# An antibody Fv against a clostridial ATP-dependent DNA helicase

The target, an ATP-dependent DNA helicase from Clostridia (possibly a single domain of it): MERKKVINFSNRFFSNLEQFGLDFNKAKQNILSHIEEKEKDLSLDKRMVFYTPYIEDGKKYMLAGFVTKKEKSIFIEANSIWDKGFNPEDIIVTETNIRIIK

The starting Fv, with heavy and light chains each numbered sequentially: VH: EVQLVESGGGLVQPGGSLRLSCAASGFTISDYNIHWVRQAPGKGLEWVAYINLKGGKTDYADSVKGRFTISADTSKNTAYLQMNSLRAEDTAVYYCARSEVNIDSPLVGFLDYWGQGTLVTVSS VL: DIQMTQSPSSLSASVGDRVTITCRASQDIFSQLAWYQQKPGKAPKLLIYSASNLASGVPSRFSGSGSGTDFTLTISSLQPEDFATYYCQQAASRPRTFGQGTKVEIK

The predicted pose of the binder on its target:
């Protein structure tokens, strides 16, 4: 109960929800739970990438985004959803995007 | 040219059933989401149901869950709304509409084309 | 469910007037907000998507603004063809929900 979590969602994330027919609230809670679990592994004042598996209706997805831990808050930027690319080697990260190598 | 044409509306008694059709032309429905939205006389718009054909997913408003079923026949490029156990409060004009699912489109998730609507009246 | 509240419910205006309609969401919907125009006996027509982007063929006198919970549709100079009912709709989560509508009438 230490840090306040502030979460934003990109337009791309909403497009991925529509593309895959996924539930926004379930996906949001999955991200929040993942970040809560990983909080001690986050570096202060560093923008880091997160990936978390997400299962809906028996299908597996990867939720991806950026997280920045601050002294009193954690800022989360949900970026994209993928139905593949669960190996780190398949992922390319830029300042604003996360992509899966085919 | 994109078109959606609803049909199958009419007068039905409470407890009855009716099936609405949404015939699409100018696009392939399996590449989009299809929604049903209704409007009671003199009232606002209420989202009813949708189908995501690529993901094989459907969802419903709580007010119709268990009574209505959305489906599609891709060979006819047509979506359907099966309405069972109809009630007076289901009286409305029913519109079908589509939303983009192509991630490259800025319109993903928004209802960019609508049909003309079909009236359903539930009355004894 | 996300409640969408429009204000005002109706307004009267003259051709050439600047018209402002507001929409408030009961929770953060980010920029996932659309505006629709509906004329009597017709289907709604998409005007604005993602809070501020004009749909194809929509005149530039229409504009949208806002994010989070508070959104605005503005018509900078009302034209005779703009007398209609306007609805906002959130597209952040299911069920999709609409505001109750704002009827714009000729004064």
């Amino acid at each position: 109960m230490e840090r306040k979590k502030v979460i934003n969602f990109s337009n791309r994330f909403f497009s991925n929800l529509e593309q895959f027919g996924l539930d926004f609230n379930k996906a949001k809670q999955n991200i929040l739970s993942h970040i809560e679990e990983k909080e001690k592994d986050l570096s202060l004042d560093k923008r880091m990438v997160f990936y978390t598996p997400y299962i809906e209706d028996g299908k597996k997805y990867m939720l991806a985004g950026f997280v920045t831990k601050k002294e009193k808050s954690i800022f989360i930027e949900a970026n994209s959803i993928w139905d593949k690319g669960f190996n780190p080697e398949d992922i390319i990260v830029t300042e604003t995007n996360i992509r899966i190598i085919k | 040219e994109v078109q959606l044409v609803e049909s199958g509306g009419g007068l039905v008694q409470p407890g009855g059933s009716l099936r609405l059709s949404c015939a699409a032309s100018g696009f392939t429905i399996s590449d989009y989401n299809i929604h049903w939205v209704r409007q009671a006389p003199g009232k606002g718009l209420e989202w009813v149901a949708y189908i995501n054909l690529k993901g094989g997913k459907t969802d419903y408003a709580d007010s119709v869950k268990g009574r209505f079923t959305i489906s599609a026949d891709t060979s006819k490029n047509t979506a359907y709304l099966q309405m069972n156990s109809l009630r007076a409060e289901d009286t409305a004009v029913y519109y079908c509409a589509r939303s983009e699912v192509n991630i490259d489109s800025p319109l993903v998730g928004f209802l960019d084309y609508w049909g003309q609507g079909t009236l359903v009246t539930v009355s004894s | 469910d996300i409640q969408m509240t429009q204000s005002p419910s109706s307004l009267s205006a003259s051709v050439g007037d600047r018209v402002t309609i507001t929409c408030r969401a009961s929770q953060d919907i980010f920029s996932q907000l659309a505006w629709y125009q509906q004329k009597p006996g017709k289907a709604p027509k998409l005007l604005i998507y993602s809070a501020s982007n004009l749909a194809s063929g929509v005149p530039s006198r229409f504009s949208g603004s806002g994010s989070g919970t508070d959104f605005t549709l503005t018509i900078s100079s009302l034209q005779p063809e703009d007398f209609a009912t306007y609805y906002c709709q959130q597209a952040a989560s299911r069920p999709r929900t609409f505001g109750q509508g704002t009827k714009v009438e000729i004064k």

All structures and binding outcomes here come from predictions of the interface, not from measurements.

## CDR-H2 and the target loops

The first mutant, heavy K57P, is predicted to impair binding severely. In the parent, here the starting design, the lysine lies against target G21 and forms salt bridges with target E56 and D57. Proline has neither the charge nor the reach, and may also strain the loop. The mutant cannot be placed reliably on the target, and the lysine stays.

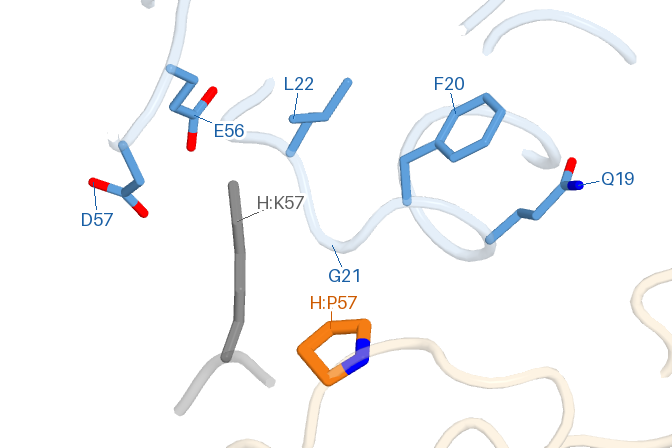
Heavy K57P near target G21, E56 and D57, with the old side chain gray, the new one orange and target residues blue. These views use one predicted model apiece and draw its polar contacts as dashes; the discussion ignores those that don't recur across predictions.

Heavy N52E comes out far behind in the prediction. The asparagine hydrogen-bonds to the backbone of target E18 and Q19 and touches G21. The mutant's placement is uncertain, but an acid probably sits badly near backbone carbonyls and the E18 carboxylate.

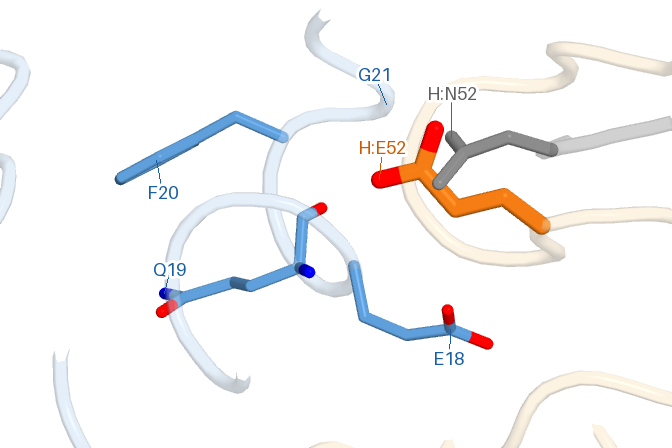
Heavy N52E with target E18, Q19, F20 and G21.

## The aromatic patch and the surroundings of target E18

Light A92W is expected to reduce affinity sharply. The alanine, in CDR-L3, rests against target F14. No dependable model of the complex emerges with tryptophan, whose rigid indole may simply be too large for the space.

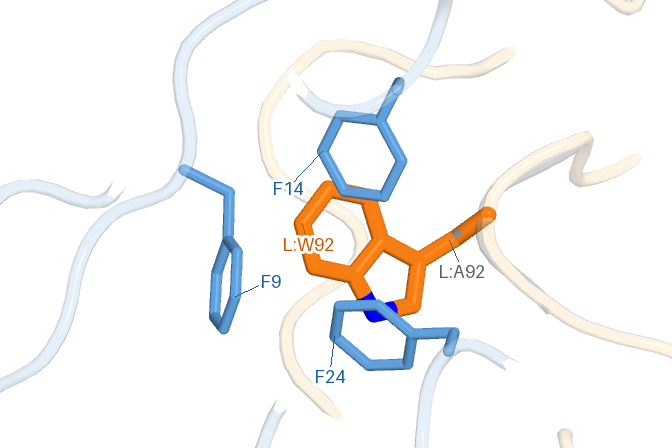
Light A92W overlaid on the parent's pose, with target F9, F14 and F24.

Together, heavy N52D, K57W and E100M are predicted to weaken binding greatly. The glutamate only grazes target E18, but the other replacements remove the basic partner of target E56 and D57 and again put an acid at heavy 52. Either could be costly, though with no trustworthy pose and simultaneous changes, the cause stays open.

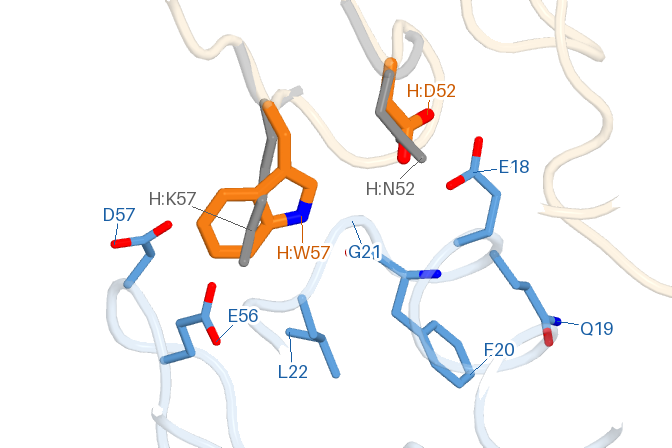
Heavy K57W and N52D overlaid on the parent's pose, with target E18 to L22, E56 and D57.

With light F30Y, predicted binding is essentially unchanged. Both rings lie against target N8, F9 and F14 from CDR-L1, and the tyrosine adds a hydrogen bond to the backbone of target I7. That bond may only repay the cost of taking the hydroxyl out of water. The parent keeps phenylalanine.

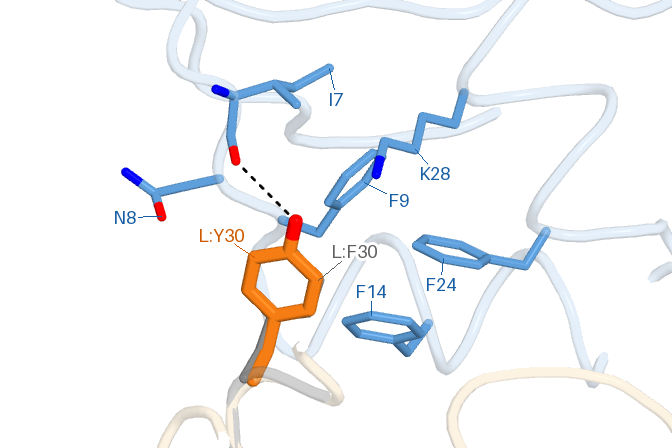
Light F30Y with target I7, N8, F9, F14, F24 and K28.

Light R96M is predicted to impair binding badly. The arginine forms a salt bridge with target E18, which methionine cannot do, and the mutant finds no convincing pose. Heavy N33 and S99 also hydrogen-bond to E18 in the parent, so I infer that this carboxylate is enclosed enough to need a countercharge.

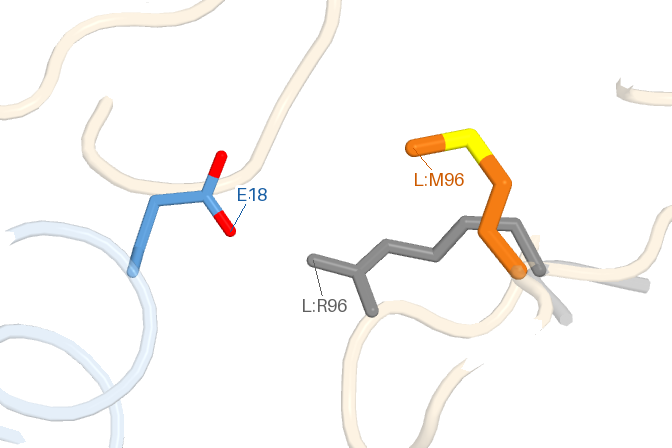
Light R96M with target E18.

Light S93G comes out behind in the prediction. The serine touches target F24. Glycine gives up that side chain and may loosen CDR-L3, though the model is too uncertain to show what happens. The starting design is still the parent.

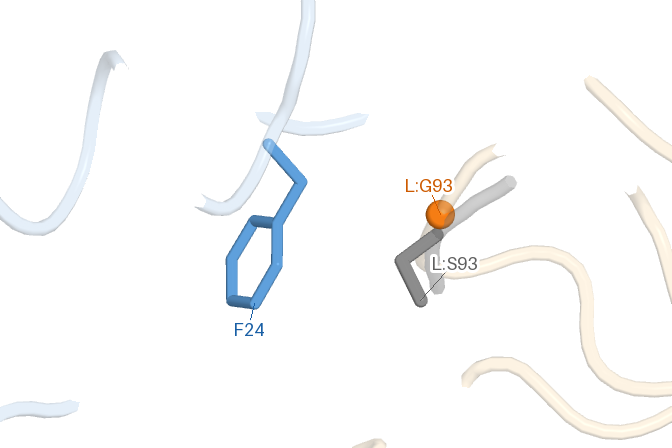
Light S93G with target F24.

Heavy N52L with heavy I103P is expected to enhance affinity. The leucine trades the asparagine's backbone hydrogen bonds for contact with target F20. In CDR-H3, the proline settles against target Q19, where isoleucine only brushed R12, S15, N16 and Q19. Meanwhile light F30 reaches target F24, and light R94 loses its hydrogen bond to the backbone of target L22. Nonpolar contact and a stiffer loop could each help, but their effects cannot be separated. Both replacements enter the parent.

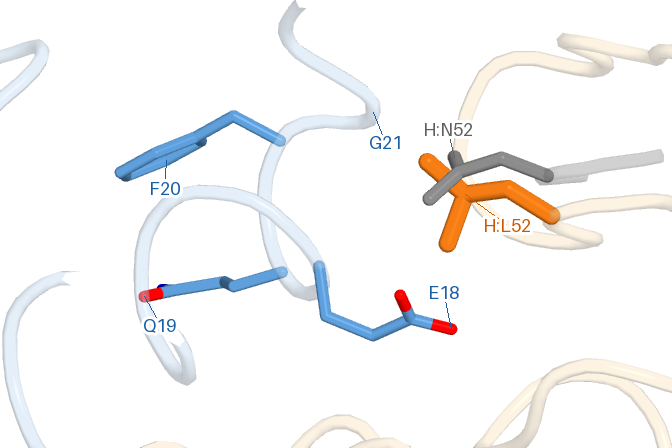
Heavy N52L with target E18, Q19, F20 and G21.

On that background, light A92L is predicted to strengthen binding and is carried forward. Alanine reaches only target F14, whereas leucine meets both F14 and F24. The gain comes despite losing the hydrogen bond from light Q32 to target N11 and the contact of light S93 with F24. Leucine seems large enough to fill the space and adaptable enough to fit where tryptophan may not.

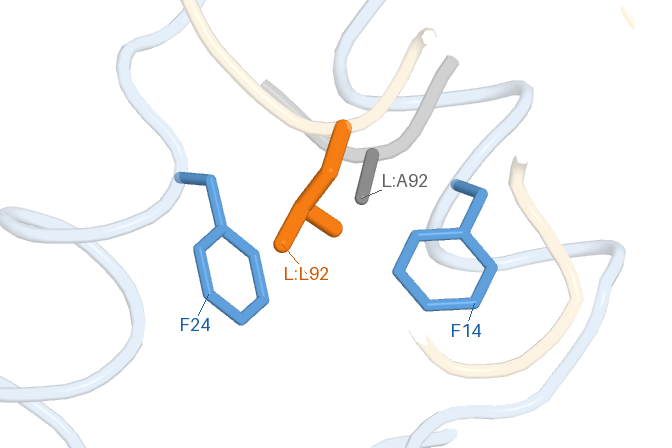
Light A92L with target F14 and F24.

The mutant combining heavy V101P and P103I with light F30Y and S31K comes out far behind in the prediction. Heavy 101 remains marginal to the interface, and the restored isoleucine touches target S15 as well as Q19. The tyrosine keeps the phenylalanine's contacts, and the lysine finds no steady partner. These contacts do not explain the loss, although moving a proline within CDR-H3 might distort that loop.

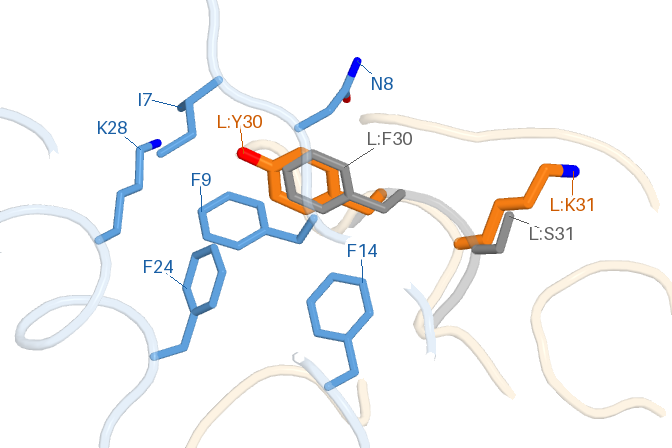
Light F30Y and S31K with target I7, N8, F9, F14, F24 and K28.

Light L92N is expected to reduce affinity. Asparagine is close to leucine in size and still touches target F14 and F24. The likely difference is chemical: a polar amide sheds water here and gets little back from the phenyl rings. Leucine stays.

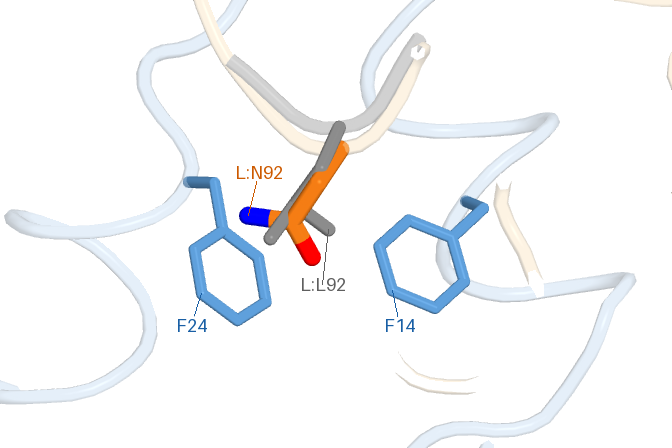
Light L92N with target F14 and F24.

## The target helix from N11 to F20

Heavy V108T is predicted to improve binding and joins the parent. Both side chains sit against target S15 and E18, so the contacts alone do not explain the gain. Threonine keeps valine's branched shape while swapping a methyl for a hydroxyl, which plausibly suits these polar neighbors better.

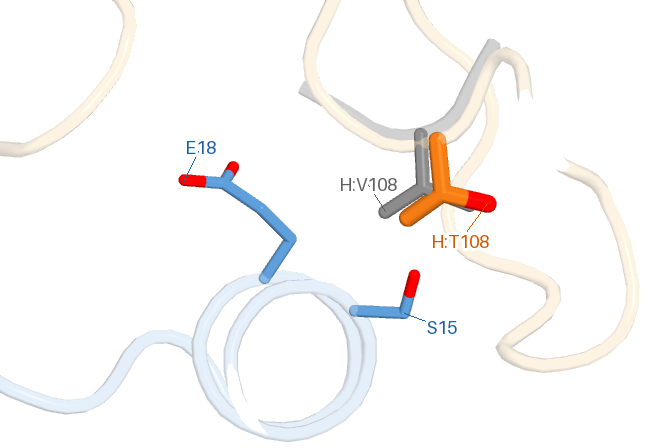
Heavy V108T with target S15 and E18.

Heavy G55V with light S31N and Q32R comes out ahead in the prediction. The old glycine and serine have no steady contact with the target. Now the valine meets target F20 and the asparagine hydrogen-bonds to target N11, while arginine lies against target F14 as glutamine did. The interface grows at both ends of this stretch, and all three replacements are kept without any one being singled out.

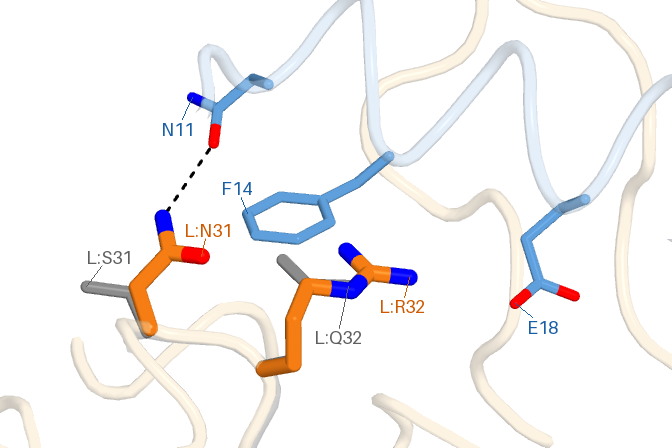
Light Q32R and S31N with target N11, F14 and E18.

Pairing heavy T108V with light F30H is predicted to weaken binding. Valine keeps the contacts with target S15 and E18 but undoes an earlier gain. The smaller, more polar histidine still touches target F9 and F14 but loses F24. Both may contribute, and neither is kept.

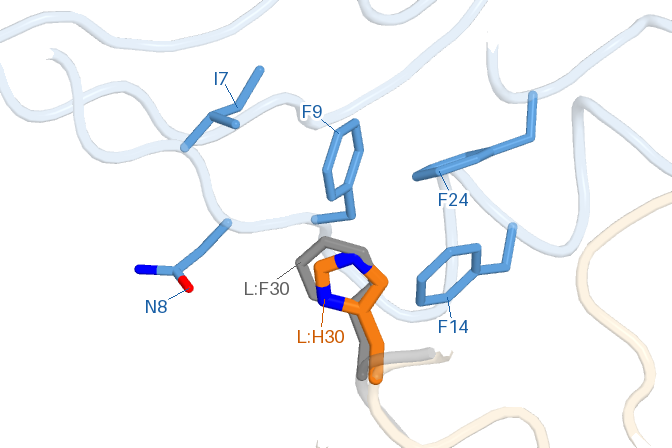
Light F30H with target I7, N8, F9, F14 and F24.

Heavy V55I and P103H, combined with light R32Q and R96Y, are expected to reduce affinity greatly. The isoleucine only skims target F20 and K59, the histidine keeps target Q19 but loses S15, and the glutamine still meets target F14. The tyrosine turns the salt bridge with target E18 into a hydrogen bond. Given the methionine result, I suspect that lost charge most, though this mutant does not isolate it.

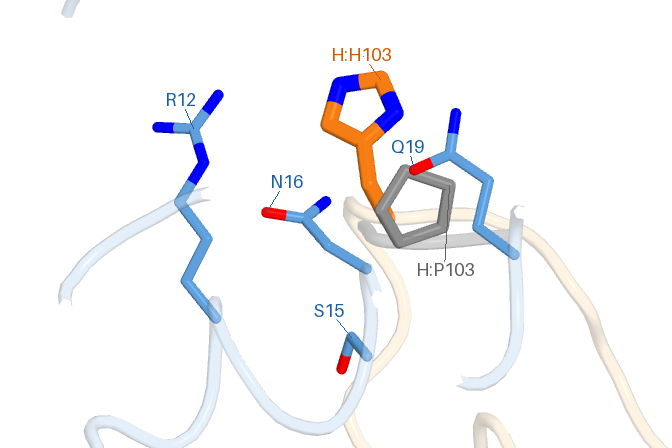
Heavy P103H with target R12, S15, N16 and Q19.

## Target F24 and the base of CDR-H3

Heavy E100N with light F30Y, A55L and S93T is predicted to strengthen binding. The threonine restores contact with target F24, and the tyrosine covers target F9, F14 and F24 as phenylalanine did. Heavy 100 and light 55 have no steady target contact before or after, but heavy V101 now rests against target E18. Removing an acid near E18 might help, as might the added packing. The whole set passes into the parent.

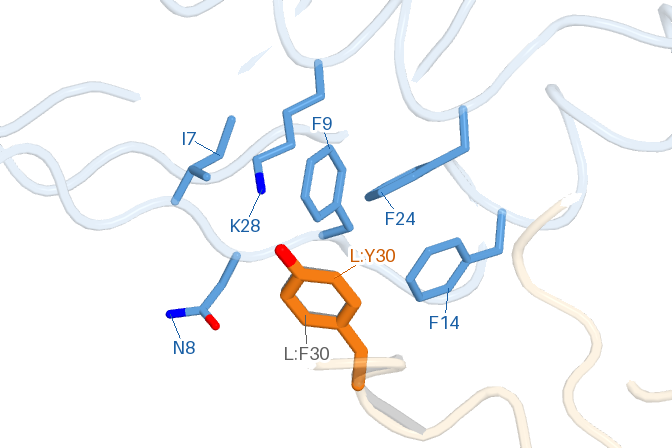
Light F30Y with target I7, N8, F9, F14, F24 and K28.

Heavy V101E with light L92F comes out far behind in the prediction. Where valine lies against target E18, glutamate makes only glancing contact with S15, E18 and Q19. The phenylalanine still touches target F14 and F24, but light T93 loses F24, while light R94 gains a hydrogen bond to the backbone of target G21. Charge repulsion and crowding are both plausible, and the parent stands.

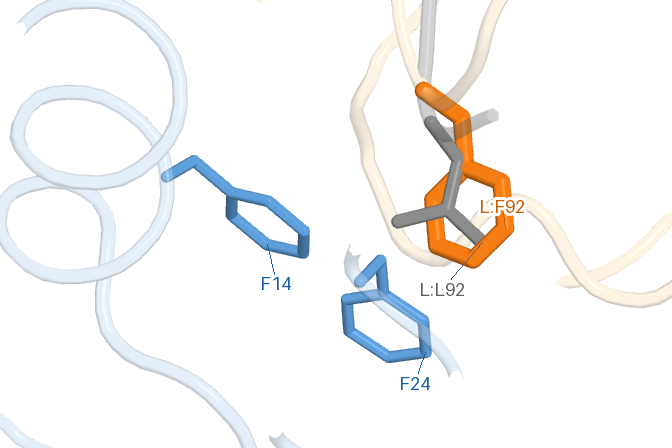
Light L92F with target F14 and F24.

## What this target wants from a binder

The best design carries heavy N52L, G55V, E100N, I103P and V108T, and light F30Y, S31N, Q32R, A55L, A92L and S93T. It has a confidently modelled interface and comes out far ahead of the starting design in the prediction.

Its sequence: VH: EVQLVESGGGLVQPGGSLRLSCAASGFTISDYNIHWVRQAPGKGLEWVAYILLKVGKTDYADSVKGRFTISADTSKNTAYLQMNSLRAEDTAVYYCARSNVNPDSPLTGFLDYWGQGTLVTVSS VL: DIQMTQSPSSLSASVGDRVTITCRASQDIYNRLAWYQQKPGKAPKLLIYSASNLLSGVPSRFSGSGSGTDFTLTISSLQPEDFATYYCQQALTRPRTFGQGTKVEIK

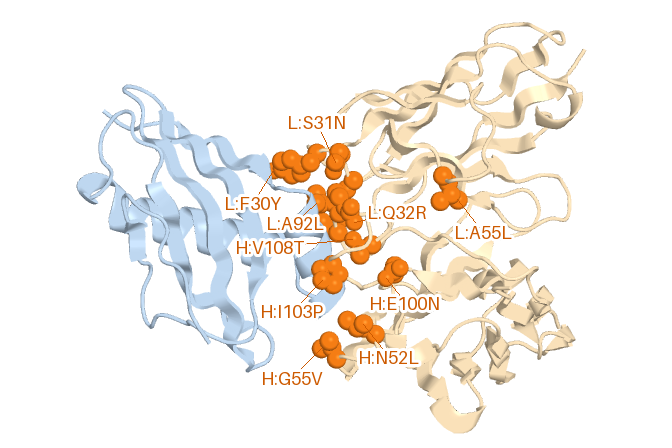
The final complex, with the target pale blue, the binder pale orange and side chains that differ from the start as orange spheres.

The predictions favor positive charge opposite the target's acids: light R96 at E18, and heavy K57 at E56 and D57. Beside target S15 and E18 they prefer the small polar heavy T108, which hydrogen-bonds to S15 in the final model.

Over target F9, F14 and F24, they favor fitted hydrophobic contact, with leucine at light 92 and phenylalanine or tyrosine at light 30. Light R32 and T93 flank this patch. Heavy V55 at target F20, heavy P103 at Q19 and light N31 at N11 extend the interface, though these, like the flanking pair and heavy L52, are supported only as parts of combinations.

The predictions argue against losing either basic anchor, bringing acids close to target E18, putting glycine at light 93, and placing a bulky ring or polar amide at light 92.